# Reading a nanobody interface on toxin ParE1/3/4

A phenylalanine sits on a strand of toxin ParE1/3/4, from Alphaproteobacteria, near a helix that mixes arginines with hydrophobic side chains. This surface is the target for the nanobody studied here. Every structure and every effect on binding below comes from computational prediction, and none is measured.

The target sequence: MKLRYSRGALADLEEIFSYIARDNPRAAARLVERIERVSSLIADQPYIGMVTRNARVRRFPIGNYLIVYEIDVDEVIIQYVRHGARRRPWEGER

The starting nanobody: QVQLVETGGGLVQPGGSLRLSCTASGFTLGNDLMTWYRQAPGKQRELVAVIILDDSTTNYTDSVRGRFTISRDNTKNMVYLQMNSLKPEDTAVYYCNVYGDDSWGQGTQVTVSS

The predicted pose of the binder on its target:
Amino acid sequence: MKLRYSRGALADLEEIFSYIARDNPRAAARLVERIERVSSLIADQPYIGMVTRNARVRRFPIGNYLIVYEIDVDEVIIQYVRHGARRRPWEGER
Amino acid sequence: QVQLVETGGGLVQPGGSLRLSCTASGFTLGNDLMTWYRQAPGKQRELVAVIILDDSTTNYTDSVRGRFTISRDNTKNMVYLQMNSLKPEDTAVYYCNVYGDDSWGQGTQVTVSS
Repeated sequence: MKLRYSRGALADLEEIFSYIARDNPRAAARLVERIERVSSLIADQPYIGMVTRNARVRRFPIGNYLIVYEIDVDEVIIQYVRHGARRRPWEGER
Repeated sequence: QVQLVETGGGLVQPGGSLRLSCTASGFTLGNDLMTWYRQAPGKQRELVAVIILDDSTTNYTDSVRGRFTISRDNTKNMVYLQMNSLKPEDTAVYYCNVYGDDSWGQGTQVTVSS
């Protein structure tokens, strides 16, 4: 299937990268590369993720993060990337 | 070039267990996504399980979640698939593969039959 990132997912990735890269740019790059590889696997095998209440939305964990994606007719859409805990670490001031 | 050898298949009764092994040859598994696929007669090869070697995170297709466990051996260049509560619909040739690699092993046959 085709792979697409939503505007929200791109913003999530930029925020996660910037947060980690302050102290460890190599770890930030490795995480983004890992998310990209997993997203490609999801596009090839969309039903590998965990089901949600929405039949078209699935989740795929990566370490402490969670890829949330939607399966549409001809594409997989990465909707957002969230921290697996109750709130994202970079959202602590909100 | 990746060389992977699958072993551990066999004939079991429904409800039985098997442990499949995937041995990597000629390279060290690093930051790869390691996968198990299966192919039943007349069907397309389907992904069963994935392990992210960087952090050991695992995921499974719905039909095997809770019954199958993918894991790695830190001291050997090996990945495993523990298969519990086997059903006739799990009958297939099972393949391990590094995601993105076009090289496939011969696979290992699993047959679940009463």

Residues are numbered sequentially along each chain, without an antibody scheme. Each variant makes substitutions in the incumbent, the best binder so far.

## 1. T57D/Y99F

Binder T57, in CDR2, rests on target P61 and hydrogen-bonds to the G63 backbone. Binder Y99, in CDR3, lies against target S40, L41 and D44, hydrogen-bonding to each. What does T57D/Y99F do?

It ranks far worse. F99 still meets target S40 and L41 but makes no hydrogen bonds, while D57 keeps its bond and leaves target P61. The missing tyrosine hydroxyl is a likely cost, though either substitution could contribute.

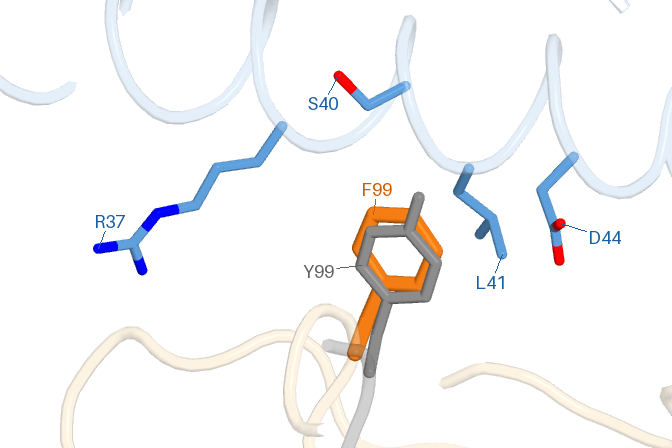
Y99F beside target R37, S40, L41 and D44, with the old side chain gray, the new one orange and target residues blue. Each close-up shows one of several predicted models, with close polar atoms joined by dashes; the description keeps to bonds found in a majority of the models.

## 2. V50A

V50, in the binder's CDR2, nestles against target L41 and F60. How does the smaller side chain of V50A fare?

It is predicted to impair binding severely. Alanine only grazes target L41 and no longer reaches F60, so valine's two methyl groups probably fill a hydrophobic space between helix and strand.

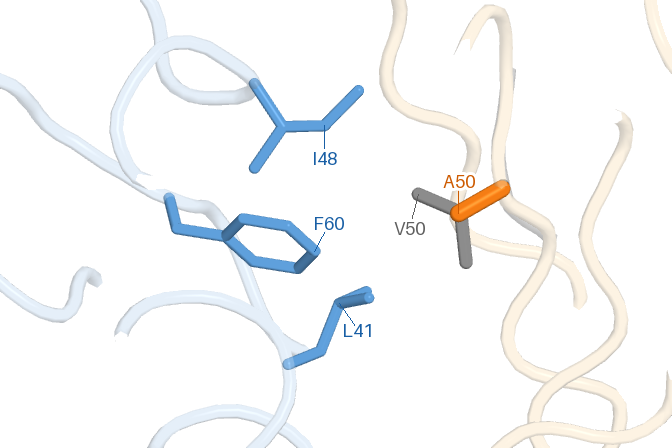
V50A with target L41, I48 and F60.

## 3. D54T/D55M

In CDR2, binder D54 forms salt bridges with target R34 and R37, while binder D55 pairs with target R34 and bonds to the G63 backbone. What happens when D54T/D55M removes both charges?

The variant comes out behind in the prediction. T54 hardly reaches target R34, and M55 settles against target L31, I62 and G63. The new hydrophobic contact apparently does not repay the lost salt bridges.

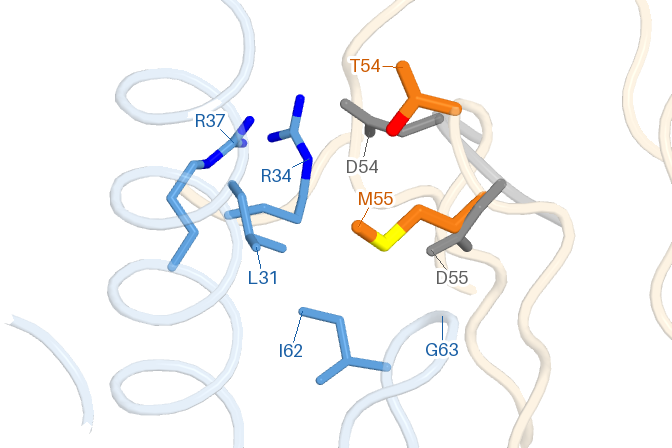
D54T/D55M among target L31, R34, R37, I62 and G63.

## 4. N31E/N59H

Binder N31, in CDR1, bonds through its backbone to target R37, and binder N59, in CDR2, leans on target F60. Does N31E/N59H help or hurt?

It is expected to hurt badly. E31 keeps the backbone bond, and H59 adds contact with target I48 and P61, including a hydrogen bond. However, binder V50 loses target F60, and binder T57 loses target P61 and G63. The ring may gain its contacts by displacing its neighbours.

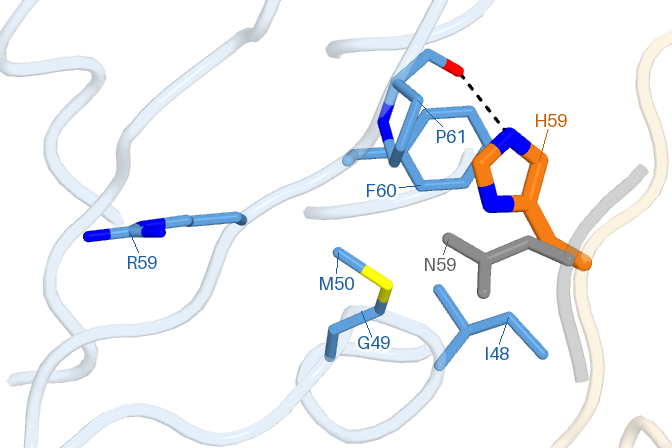
N59H near target I48, R59, F60 and P61.

## 5. L33W/T57F

L33, in the binder's CDR1, sits against target R37, V38 and L41, while binder T57 meets target P61 and G63. What comes of two aromatic rings, L33W/T57F?

The pair is predicted to be very harmful. No reliable arrangement of the complex emerges, so there are no new contacts to read. Crowding is plausible at either position.

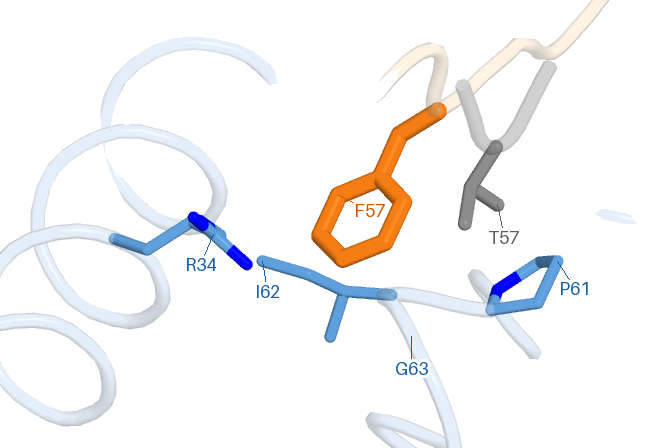
T57F with target R34, P61, I62 and G63.

## 6. L33V/T57V

With binder L33 on the target's helix and binder T57 beside target P61 and G63, how does the more conservative L33V/T57V compare?

It also ranks far worse than the incumbent, again with an uncertain binding mode. Added bulk cannot be the reason here. Valine shortens position 33 and removes the hydroxyl at 57, and either loss could matter.

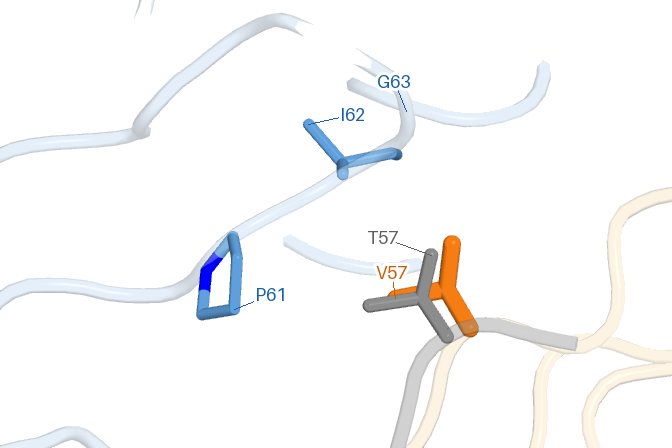
T57V beside target P61, I62 and G63.

## 7. N59L

Binder N59 is a polar residue touching the hydrophobic target F60. What if N59L makes it nonpolar at a similar size?

The variant falls far behind in the prediction. Leucine touches target I48, F60 and P61, but binder T57 loses its bond to target G63, and the binder's framework R65 loses its packing against target M50. As with histidine, extra local contact seems to disturb the surrounding fit.

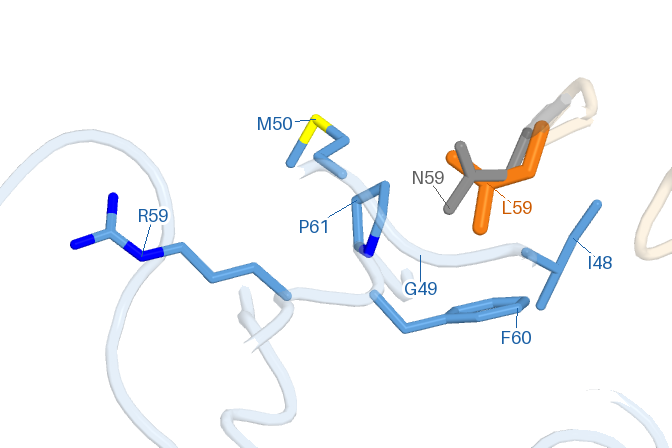
N59L among target I48, M50, F60 and P61.

## 8. D32Q/L33Y

In CDR1, binder D32 only brushes target R37, whereas binder L33 contacts target R37, V38 and L41. Where does D32Q/L33Y rank?

It ranks far worse, and the nanobody cannot be placed with confidence. Since leucine has much more contact to lose, the bulky tyrosine is the likelier cause, although this pair cannot establish that.

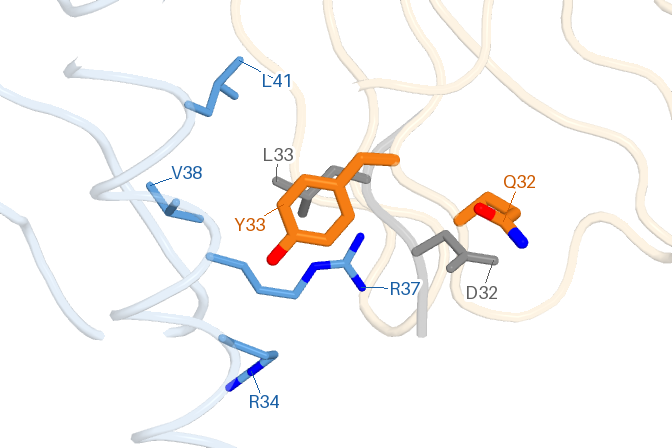
D32Q/L33Y with target R34, R37, V38 and L41.

## 9. D54G/Y99E

Binder D54 pairs with target R34 and R37, and binder Y99 covers target S40, L41 and D44. What follows when D54G/Y99E moves a negative charge from CDR2 to CDR3?

Binding is predicted to be greatly impaired, and the model offers no dependable contacts. Chemistry suggests two costs: glycine cannot form salt bridges, and glutamate would replace a broad ring with a charge near the acidic target D44.

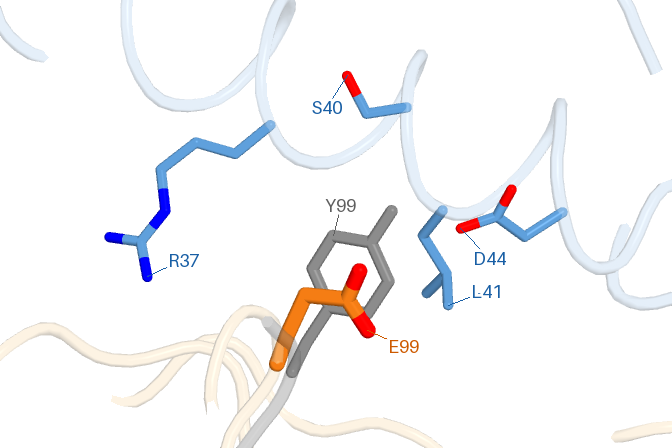
Y99E near target R37, S40, L41 and D44.

## 10. D32E/T57S

Binder D32 lies at the fringe of target R37, and binder T57 touches target P61 while bonding to G63. What does D32E/T57S achieve by lengthening one and trimming the other?

It is predicted to be helpful and becomes the incumbent, so both substitutions carry forward. E32 has no stable target partner, and S57 keeps the bond to target G63 while giving up P61. Serine may offer the hydroxyl with an easier fit, but the contacts do not explain the gain.

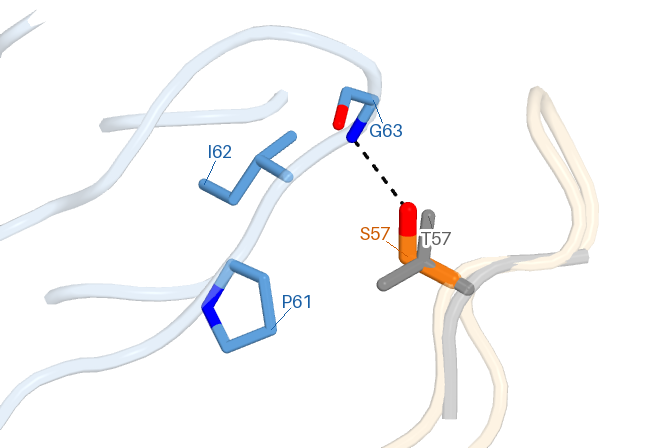
T57S with target P61, I62 and G63.

## 11. T58Y

Binder T58, in CDR2, makes only glancing contact with target P61. Does the much larger side chain of T58Y change anything?

It is predicted to be harmless, ranking about level, and the incumbent stays. Tyrosine is just as marginal against target P61, which suggests that this side chain points away from the interface.

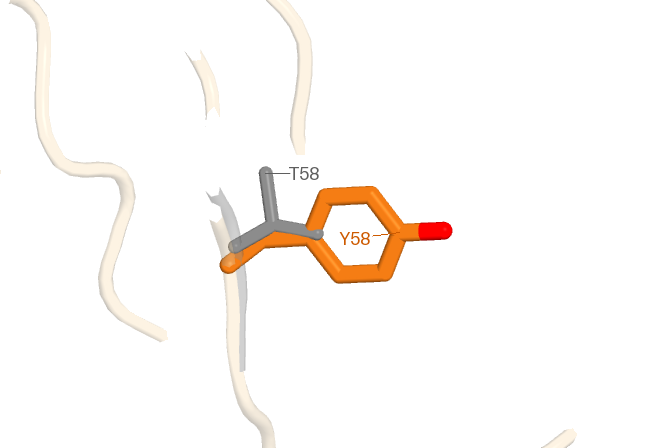
T58Y, with no target residue close enough to be drawn.

## 12. N31Y/L33T

The backbone of binder N31 bonds to target R37, and binder L33 spans target R37, V38 and L41. How does the helix receive N31Y/L33T?

The variant comes out far behind in the prediction. Y31 preserves the backbone bond, while T33 exchanges leucine's packing for a hydrogen bond to target R37. Leaving target V38 and L41 less covered is probably the main cost.

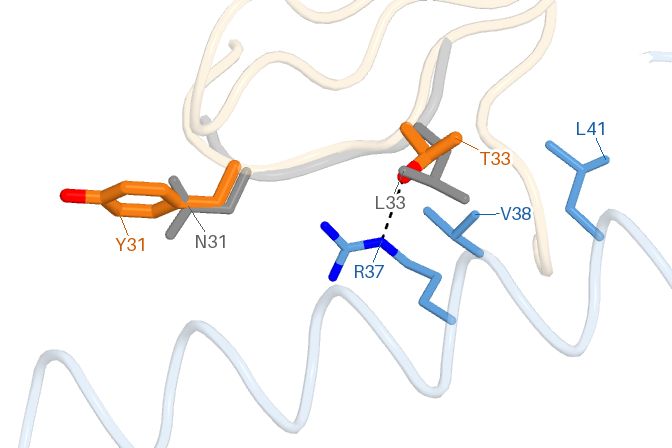
N31Y/L33T beside target R37, V38 and L41.

## 13. D54E/N59Y

In the current incumbent, binder D54 forms a salt bridge with target R34, and binder N59 touches target I48 and F60. What is the effect of D54E/N59Y?

It is expected to hurt considerably. E54 retains the salt bridge, and Y59 adds packing and a hydrogen bond at target P61. Yet binder V50 loses target F60, and binder S57 loses its bond to target G63. This echoes histidine and points to the ring at 59.

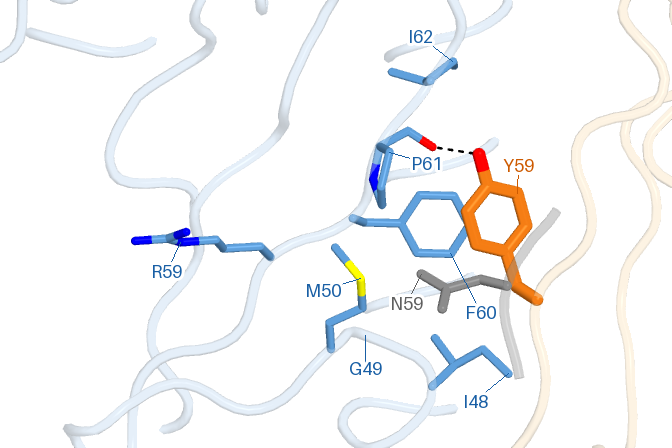
N59Y with target I48, F60, P61 and I62.

## 14. D54Q/N59Y

Starting again from binder D54 on target R34 and binder N59 on target I48 and F60, how does D54Q/N59Y fare with a neutral amide at 54?

It ranks far worse than the incumbent, and its position on the target is now uncertain. Only residue 54 differs from the previous variant, so the charge may help settle the complex, although D54T/D55M finds a defined position without it.

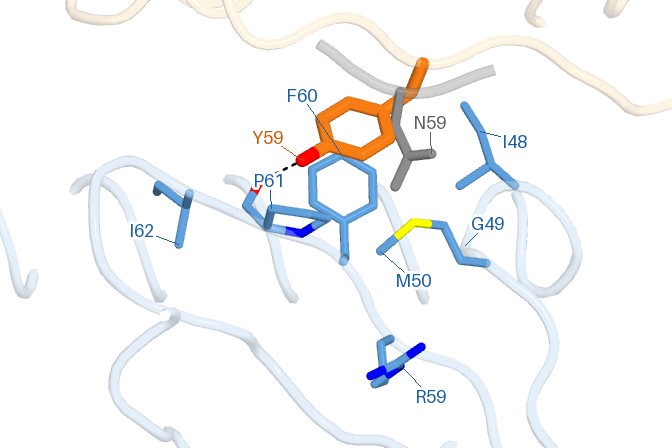
N59Y among target I48, G49, M50, R59 and F60.

## 15. I52V/D101S

Binder I52, in CDR2, contacts target R34, V38 and I62, while binder D101, in CDR3, has no lasting target partner. What does I52V/D101S do?

It is predicted to improve binding, and both substitutions enter the incumbent. V52 touches target R34 and F60, and S101 makes no steady contact. The shorter valine may seat better against the strand, but removing the charge at 101 could also contribute.

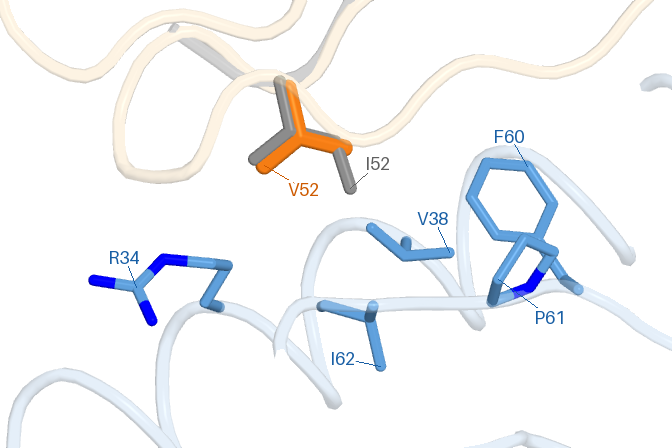
I52V near target R34, V38, F60 and I62.

## 16. D55Y

Binder D55 lies against target R34 and G63, with a salt bridge to the first and a hydrogen bond to the second's backbone. What happens when D55Y swaps acid for aromatic?

The variant comes out ahead in the prediction and becomes the incumbent. Y55 spreads across target L31, R34, I62 and G63 and hydrogen-bonds to the L31 backbone. Binder Y99 also gains contact with target R37. Broad packing with a polar tip seems to outweigh the salt bridge, perhaps because binder D54 still pairs with target R34.

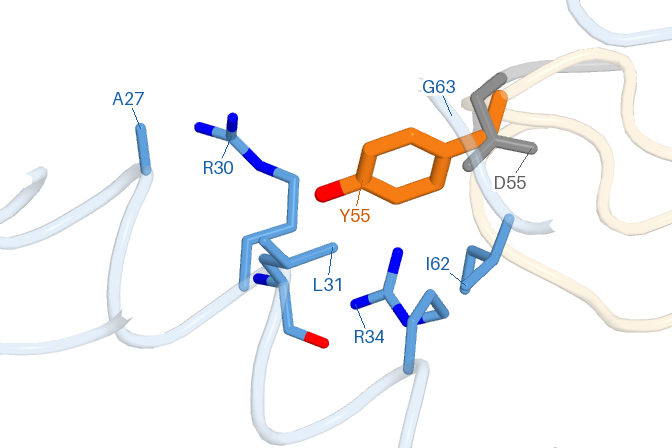
D55Y with target A27, R30, L31, R34, I62 and G63.

## 17. D54Y/Y99P

Binder D54 holds its salt bridge to target R34, and binder Y99 lies along target R37, S40, L41 and D44. How does D54Y/Y99P compare?

It is predicted to be very harmful, and the incumbent stays. Y54 leaves target R34 to bond with R30, while P99 merely skims target R37. Binder E32 gains a salt bridge to that arginine, but binder L33 loses target L41. Losing the tyrosine's network at 99 probably accounts for much of the decline.

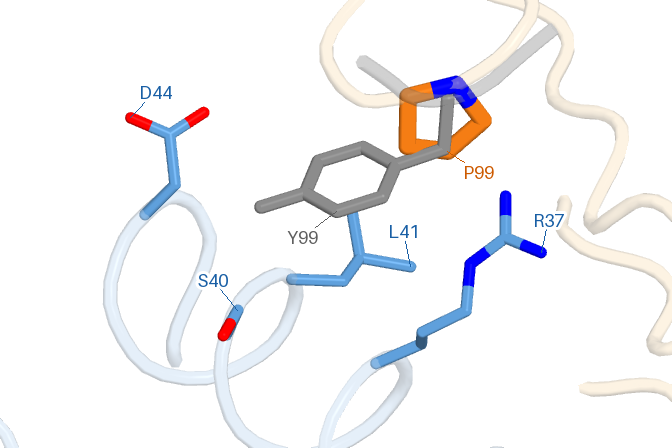
Y99P beside target R37, S40, L41 and D44.

## The resulting design

The best design carries D32E/I52V/D55Y/T57S/D101S. It ranks far better than the start, and its interface is predicted with confidence.

Its sequence: QVQLVETGGGLVQPGGSLRLSCTASGFTLGNELMTWYRQAPGKQRELVAVIVLDYSSTNYTDSVRGRFTISRDNTKNMVYLQMNSLKPEDTAVYYCNVYGSDSWGQGTQVTVSS

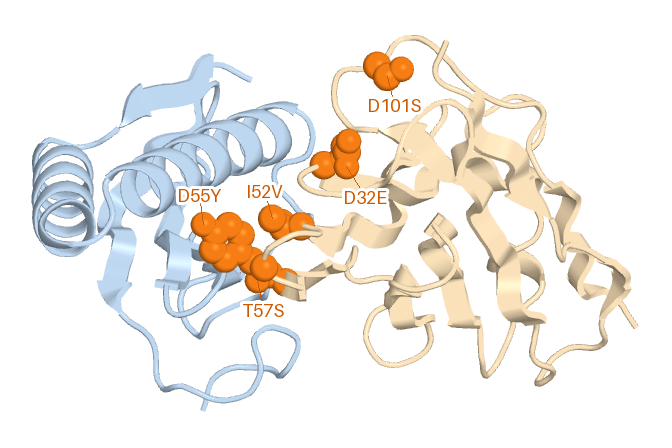
The whole final complex, with the target pale blue, the binder pale orange and side chains that differ from the start as orange spheres.

## What this target wants

The predictions favor medium-sized aliphatic side chains at the hydrophobic centre: binder L33 on target V38 and L41, and binder V50 and V52 against target F60. They favor a tyrosine on each flank, Y55 at target L31 and Y99 at target S40, L41 and D44, each combining packing with hydrogen bonding.

Among polar contacts, they favor an acid at binder 54 facing target R34, a small hydroxyl residue at binder 57 beside target G63, and asparagine at binder 59. The binder's framework residues L47, D62 and R65 also contact the target but remain untested.

Single substitutions argue against shrinking binder V50 or putting leucine at 59. Paired ones warn, less decisively, against rings at 57 or 59, replacing L33 or Y99, and neutralizing D54. A side chain that gains contacts while its neighbours lose theirs tends to rank worse.